# Designing a nanobody against a predicted pyrophosphatase from Zymobacter

The target, a predicted pyrophosphatase from Zymobacter (possibly one domain of it): MGHTMKTNALCKGLALTALLSMAPLAQAAENWFLPQGSLACLTPESFEVQRKLVTQNKHEIAEDCGTTKERFIVNILQYSFFSGSHVKVLENGVELWVFSSTLDK

The starting nanobody, numbered sequentially like the target: QVQLVESVGGLVQPGDSLRLSCAASGPTRRFLFMAWFRQVPGKEREFVSHIDTVGTTNYADSVEGRFTISRDSAKRTVYLQMNTLAPEDTAAYYCAAMTGVASARRLQENADSWGQGTLVTVSS

Here is the predicted structure of the unmutated complex.
């Protein structure tokens, strides 16, 4: 026999708490993909230079930036919907700053 | 056209140290990674060490603790300090550089530039 109100309240409370608790942890630990040919920078400062070049419709590659030579599996360290995401390559721990629109699920 | 020029290697005895350098010459592109590889005749070229422009280093297990990779402040020259050399370290040493991003194990297939190699011989 189910306790519909208690079950619903517990599920809502647990789901809400679990979603709030798991959402940040899941994003930090969740695997994402950085496709081959993606623009990536080794520092946040170089990424800002690169972002400005891109917003000016310039195709130059900034210092300490380059394109990826292969597809990477990455963990997102800090996601930013409107600017660059800070990611870590799972295989070797290299940290990159990339355009968030480049990341694939 | 950027060229990578390795220093002259040498013949040394077991336990000796040797320092290799690799300088980029010609019109400079900013290399994101510079690396050392080595090759024993008849074997595949193997990774030794790499360094990126922010100073992050990586080493093959066989050389970690004995070899040190570094670069100058202008990021045009990379060095390999080889301590406690053993006959197993005898090889041709190659400098490599890359303008893109790749993992350490794929640097060999993705390098944009290679030096011509320099021989290091550790007597037995």
């Amino acid at each position: 026999m189910g306790h519909t109100m208690k079950t619903n309240a517990l599920c809502k409370g647990l789901a809400l708490t679990a979603l709030l608790s798991m959402a940040p942890l899941a994003q930090a630990a969740e695997n994402w993909f950085l496709p081959q040919g993606s623009l990536a920078c080794l520092t946040p400062e170089s990424f800002e230079v690169q972002r400005k070049l891109v917003t000016q419709n310039k195709h130059e590659i900034a210092e300490d930036c380059g394109t990826t030579k292969e597809r990477f599996i990455v963990n997102i360290l800090q996601y930013s919907f409107f600017s660059g995401s800070h990611v870590k390559v799972l295989e070797n721990g290299v940290e990159l700053w990339v355009f968030s629109s480049t990341l694939d699920k | 056209q950027v060229q990578l020029v390795e220093s002259v290697g040498g013949l040394v005895q077991p336990g000796d140290s040797l320092r290799l350098s690799c300088a980029a010459s010609g019109p400079t592109r900013r290399f994101l990674f510079m690396a050392w590889f080595r090759q024993v005749p008849g074997k595949e070229r193997e990774f030794v060490s790499h360094i990126d422009t922010v100073g992050t280093t990586n080493y093959a297990d066989s050389v970690e603790g004995r070899f040190t990779i570094s670069r100058d402040s202008a990021k045009r020259t990379v060095y390999l300090q080889m301590n406690t050399l053993a006959p197993e370290d005898t090889a041709a040493y190659y400098c490599a550089a890359m303008t893109g991003v790749a993992s350490a194990r794929r640097l060999q297939e993705n390098a944009d530039s290679w030096g011509q190699g320099t021989l290091v011989t550790v007597s037995s």

Every structure and outcome here reflects how a computer model sees the interface, and none was measured in a lab.

## The middle of CDR3

The first trial makes three replacements in the nanobody: G100S, V101M and R106Y. Gly100 grazes the target's Thr67 and Lys69. Val101 forms backbone hydrogen bonds with both and rests against target Thr68, Phe72 and Leu96, while Arg106 leans on target Glu70. The variant is predicted to bind worse. It has no reliable pose to explain why, and the starting design remains the parent sequence, the best so far and the base for new replacements.

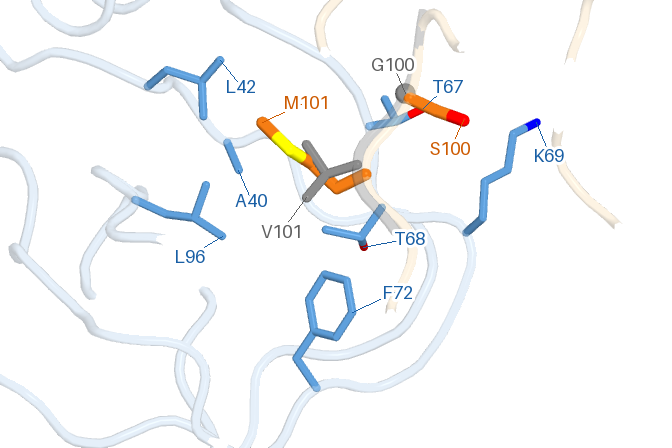
V101M and G100S near target Thr67, Lys69, Phe72 and Leu96, with old side chains gray, new ones orange and target residues blue. Here and below, any dashes link polar atoms that lie close in one sampled model; the text goes by what most predictions agree on, which may be fewer bonds.

Next come G100T and A102V, changing that same glycine and an alanine that lies against target Lys69. The pair comes out behind in the prediction, with no dependable placement on the target, and is dropped.

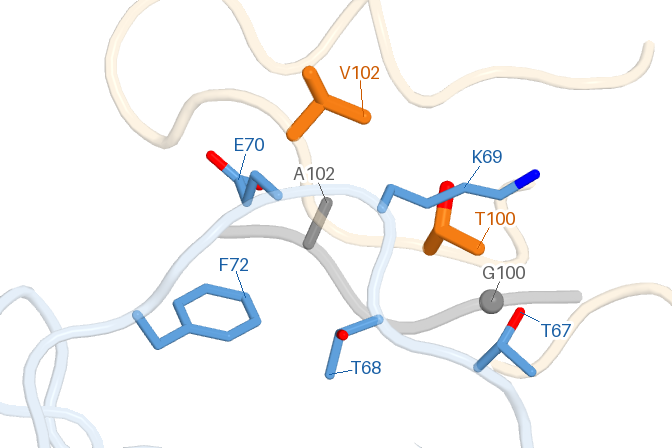
A102V and G100T laid onto the parent's pose, near target Thr67, Lys69 and Glu70.

## Leu32 in CDR1 and the CDR3 contacts

L32K, V101Y and S103E go in together. Leu32 sits against target Leu42, Asp64 and Cys65, Val101 meets the patch around target Phe72, and Ser103 has a backbone hydrogen bond with target Glu70. Predicted binding is worse, and no clear pose emerges. A glutamate near Glu70 may be repelled, though any of the three could be responsible.

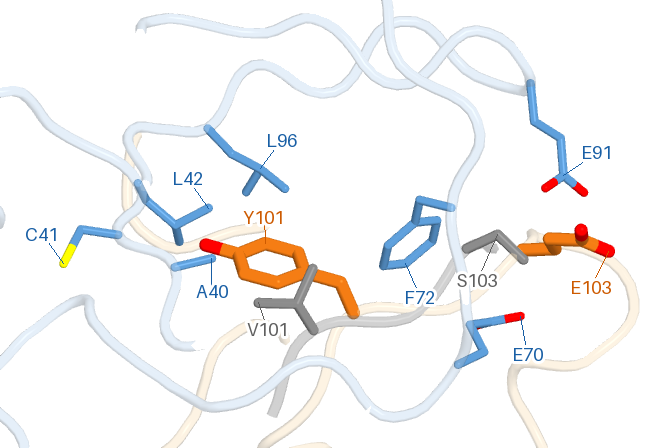
V101Y and S103E laid onto the parent's pose, near target Glu70, Phe72, Glu91 and Leu96.

Another trial combines L32E with R106N and N110A, replacing the leucine and two residues that touch target Glu70 and Lys69, respectively. It falls far behind in the prediction. The pose is uncertain, but trading a hydrophobic contact for a negative charge beside target Asp64 is a plausible cost.

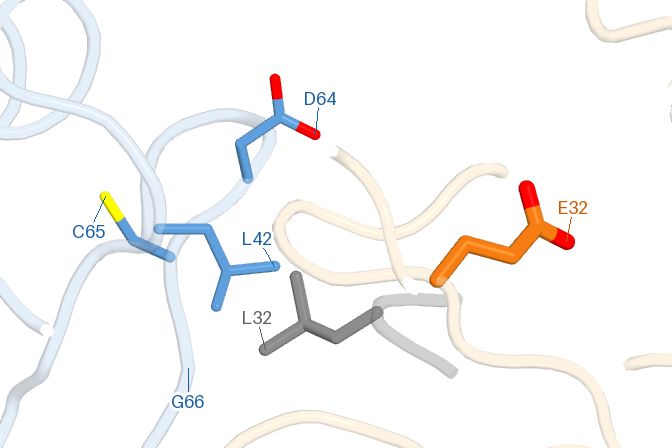
L32E laid onto the parent's pose, beside target Leu42, Asp64 and Cys65.

A102V now appears alone, enlarging the alanine next to target Lys69. It is predicted to bind worse, again without a trustworthy pose. In this parent sequence, the loop may not easily accommodate a branched side chain there.

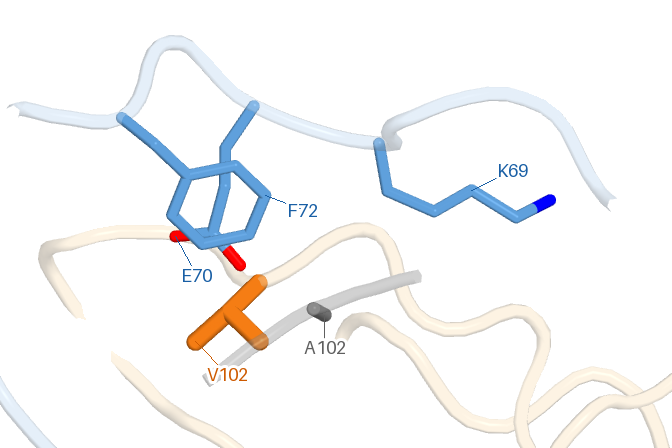
A102V laid onto the parent's pose, beside target Lys69, Glu70 and Phe72.

L32F, S103R and N110R alter the residues that meet target Leu42, Glu70 and Lys69, respectively. The prediction puts this variant behind the starting design, which stays the parent. With no settled pose, the three effects cannot be separated.

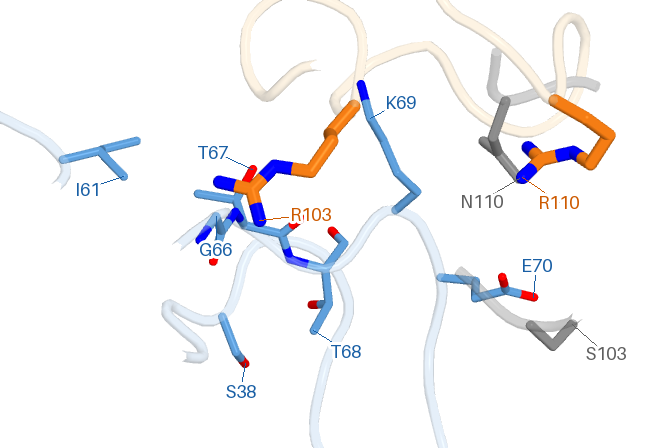
S103R and N110R laid onto the parent's pose, near target Thr67, Lys69 and Glu70.

## Around the target's Phe72 and Lys69

V101I lengthens the valine facing target Thr68, Phe72 and Leu96, and R105S replaces an arginine that forms a salt bridge with target Glu91. This variant is predicted to bind better and becomes the parent sequence. Ile101 keeps the valine's backbone bonds and packing and also reaches target Ala40, while Ser105 only brushes Glu91. Fuller hydrophobic packing may account for the gain, although this trial does not isolate it.

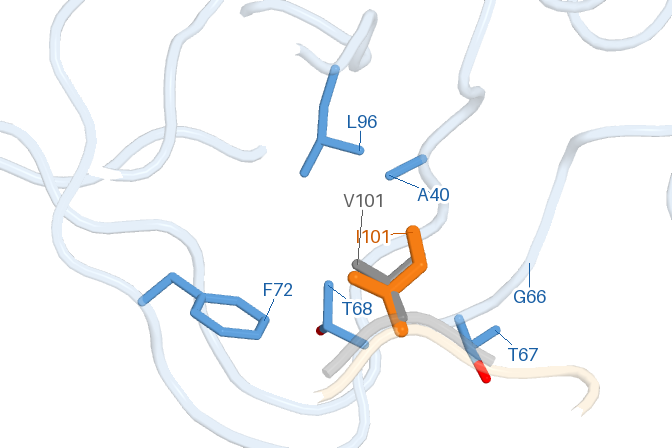
V101I among target Ala40, Thr68, Phe72 and Leu96.

T99N, G100T and N110Y follow. Thr99 skims target Cys65 and Gly66, Gly100 skims Thr67 and Lys69, and Asn110 rests on Lys69. The set comes out ahead in the prediction, and all three are kept. Thr100 and Tyr110 both lie against target Lys69, whose long hydrocarbon stem can suit a methyl group or an aromatic ring.

Elsewhere, the nanobody's Arg30 gains a salt bridge with target Asp64, and its Thr56 and Asn58 meet target Val94 and Asn92. Its Asp112 loses a salt bridge with Lys69, and Ala102 loses its packing there. The benefit may come from this wider rearrangement.

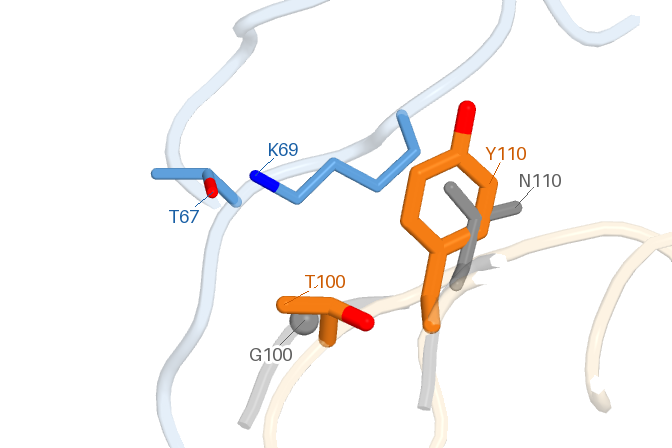
G100T and N110Y beside target Thr67 and Lys69.

A111V changes a CDR3 residue with no lasting target contact. Predicted binding improves, so the valine joins the parent sequence. It makes no steady contact either, although the nanobody's Thr53 now touches target Leu42. The effect is presumably indirect, perhaps through the shape of the loop.

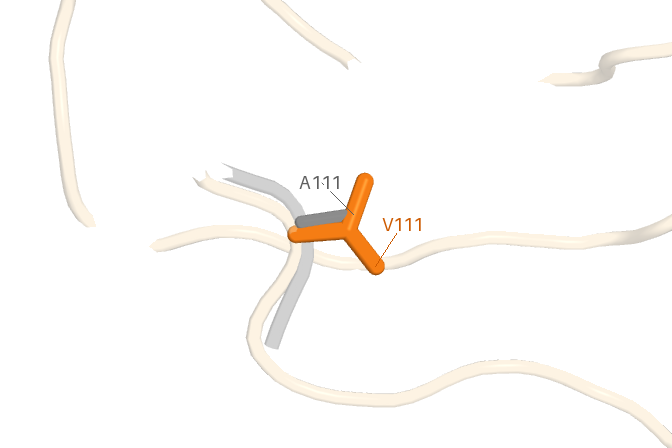
A111V, with no target residue close enough to be drawn.

## CDR2 and CDR3 positions 101 and 102

The next trial pairs V54T with A102V. Val54 lightly touches target Leu42 and Thr43, and Ala102 now only grazes target Lys69, Glu70, Phe72 and Asn92. The variant is predicted to bind far worse and is discarded. Thr54 settles against Leu42, but Val102 makes only glancing contacts and the pose shifts. The nanobody's Arg29 and Arg30 lose contacts with target Glu63, and Thr56 leaves target Val94, losses that probably outweigh the new packing.

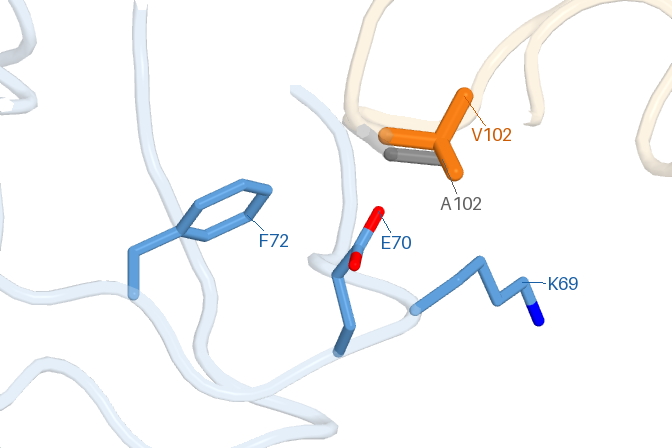
A102V near target Lys69, Glu70 and Phe72.

A102V is then combined with D52S and T53V. Asp52 and Thr53 both touch target Leu42, and Thr53 also hydrogen-bonds to target Asp64. This combination comes out ahead in the prediction and is carried forward. Ser52 has no steady contact, Val53 rests on Leu42 and Asp64, and Val102 lies against target Lys69 and Glu70. The contact between Ile101 and target Ala40, which had lapsed, returns.

Removing an acidic residue and adding a hydrophobic one beside Leu42 may help. Since A102V was unfavorable alone in the starting design, its effect seems either to depend on the surrounding sequence or to be outweighed here.

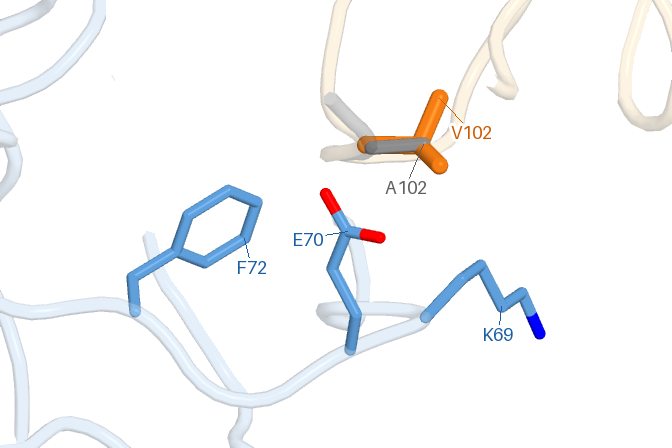
A102V beside target Lys69, Glu70 and Phe72.

I101V shortens the isoleucine that touches target Ala40, Thr68, Phe72 and Leu96. The reversal is predicted to bind worse, so Ile101 stays. Valine preserves the backbone bonds and the other packing but misses Ala40. This single replacement supports the idea that isoleucine's extra carbon fills useful space.

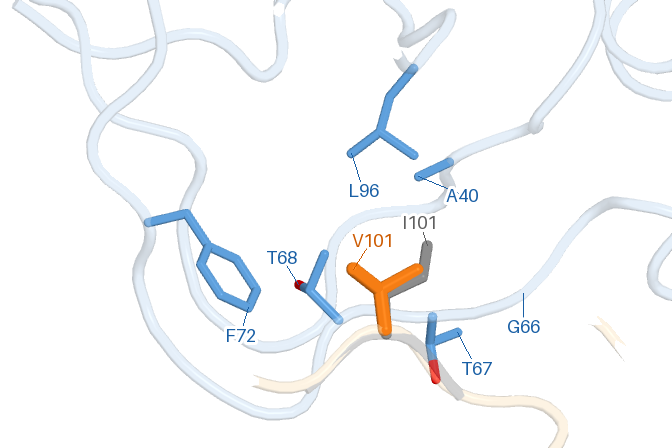
I101V among target Ala40, Thr68, Phe72 and Leu96.

## The target's Glu91 to Val94 stretch

F33L replaces a CDR1 phenylalanine that rests on target Val94. The variant lands far behind in the prediction and is not kept. No reliable pose remains, even though leucine is also hydrophobic, which suggests that the ring's size or flat shape supports the contact or the nanobody's own loops.

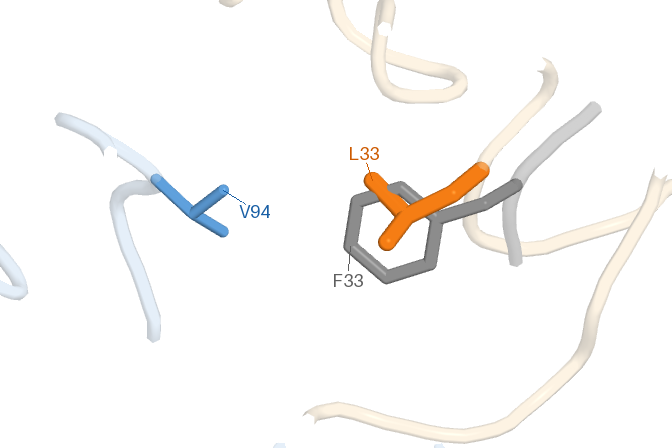
F33L beside target Val94.

M98I, A104P and L107M involve little direct contact: Ala104 brushes target Glu91, and the other two residues have no steady partner in this parent. Together they are predicted to bind better, and they enter the parent sequence. Pro104 grazes target Glu91 and Asn92, while Ile98 and Met107 remain without stable contacts. The contacts do not explain the gain, though proline might stiffen CDR3.

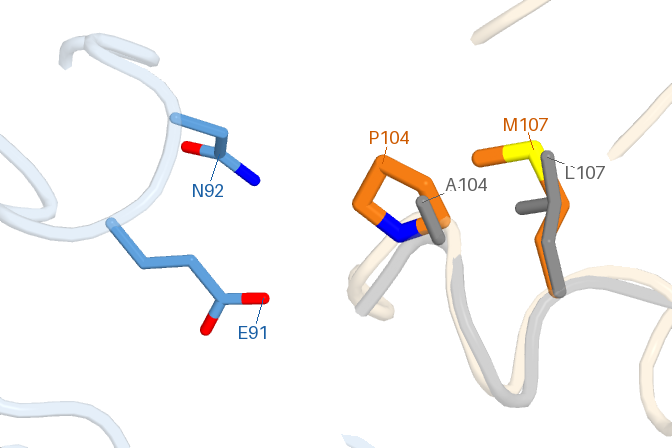
A104P and L107M, with target Glu91 and Asn92.

T56H, S103R and Y110E change a threonine on target Val94, a serine hydrogen-bonded to target Glu70 and a tyrosine on target Lys69. Predicted binding is far worse, and the parent stands. His56 adds a hydrogen bond to the backbone of target Asn92, Arg103 forms salt bridges with target Glu70 and Glu91, and Glu110 still touches Lys69. However, the nanobody's Phe33 loses Val94 and its Asn58 loses Asn92. The new polar contacts apparently fail to repay what is displaced.

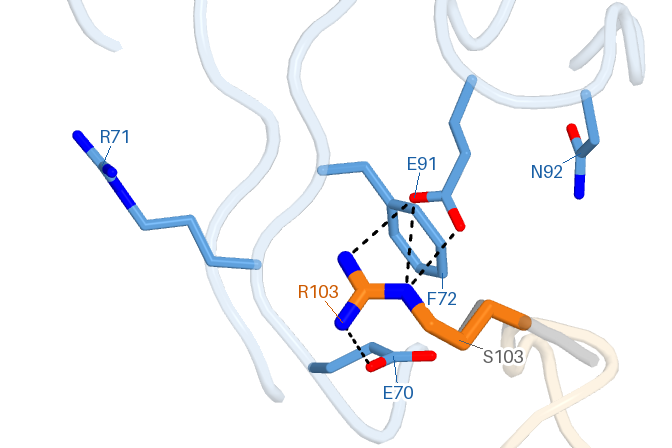
S103R among target Glu70, Phe72 and Glu91.

## CDR1 and the target's acidic loop

R30I replaces an arginine that lies against target Glu63, shares a backbone hydrogen bond with it, and forms a salt bridge with target Asp64. It comes out behind in the prediction, so Arg30 is retained. Ile30 scarcely reaches either acid, and neighboring Arg29 loses its packing on Glu63 and its hydrogen bonds to the backbone of target Ile61 and Ala62. The positive charge probably helps hold this part of CDR1 in place.

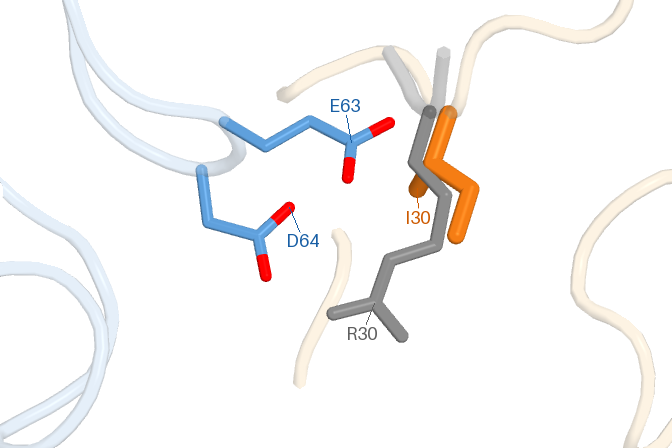
R30I beside target Glu63 and Asp64.

## The whole interface

The best design carries D52S, T53V, M98I, T99N, G100T, V101I, A102V, A104P, R105S, L107M, N110Y and A111V. It is predicted to bind far better than the start, with a confidently modelled interface.

Its sequence: QVQLVESVGGLVQPGDSLRLSCAASGPTRRFLFMAWFRQVPGKEREFVSHISVVGTTNYADSVEGRFTISRDSAKRTVYLQMNTLAPEDTAAYYCAAINTIVSPSRMQEYVDSWGQGTLVTVSS

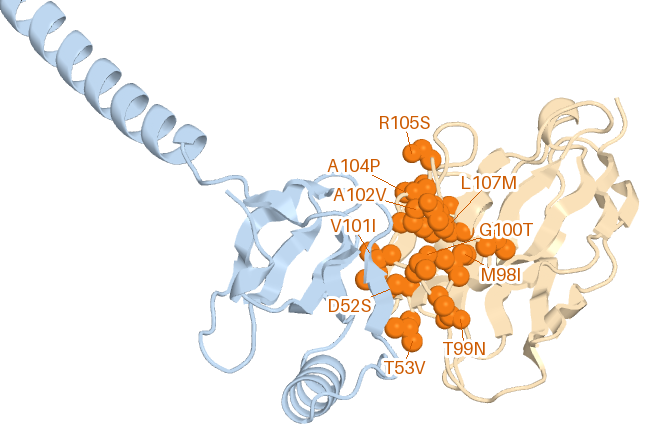
The final complex, with the target pale blue, the nanobody pale orange and side chains that differ from the start as orange spheres.

The predictions favor a CDR3 that pairs its backbone with target Thr67 and Lys69 and places isoleucine at position 101, against target Ala40, Phe72 and Leu96. Around it, the uncharged Thr100, Val102 and Tyr110 lie against target Lys69, and the small Ser103 hydrogen-bonds to target Glu70.

In CDR1, they favor Arg30 at the acidic loop, with Arg29 alongside, hydrophobic Leu32 on target Leu42, and aromatic Phe33 on target Val94. CDR2 completes the surface with Val53 on Leu42, Thr56 on Val94 and polar Asn58 at target Asn92.

The clearest things to avoid are shortening Ile101, swapping Phe33 for leucine and swapping Arg30 for isoleucine. Charged or aromatic residues at 32, methionine or tyrosine at 101, and charged residues at 103 also look unfavorable, though they appear only in combinations. Extra salt bridges do not guarantee better predicted binding, especially when existing packing is lost along the way.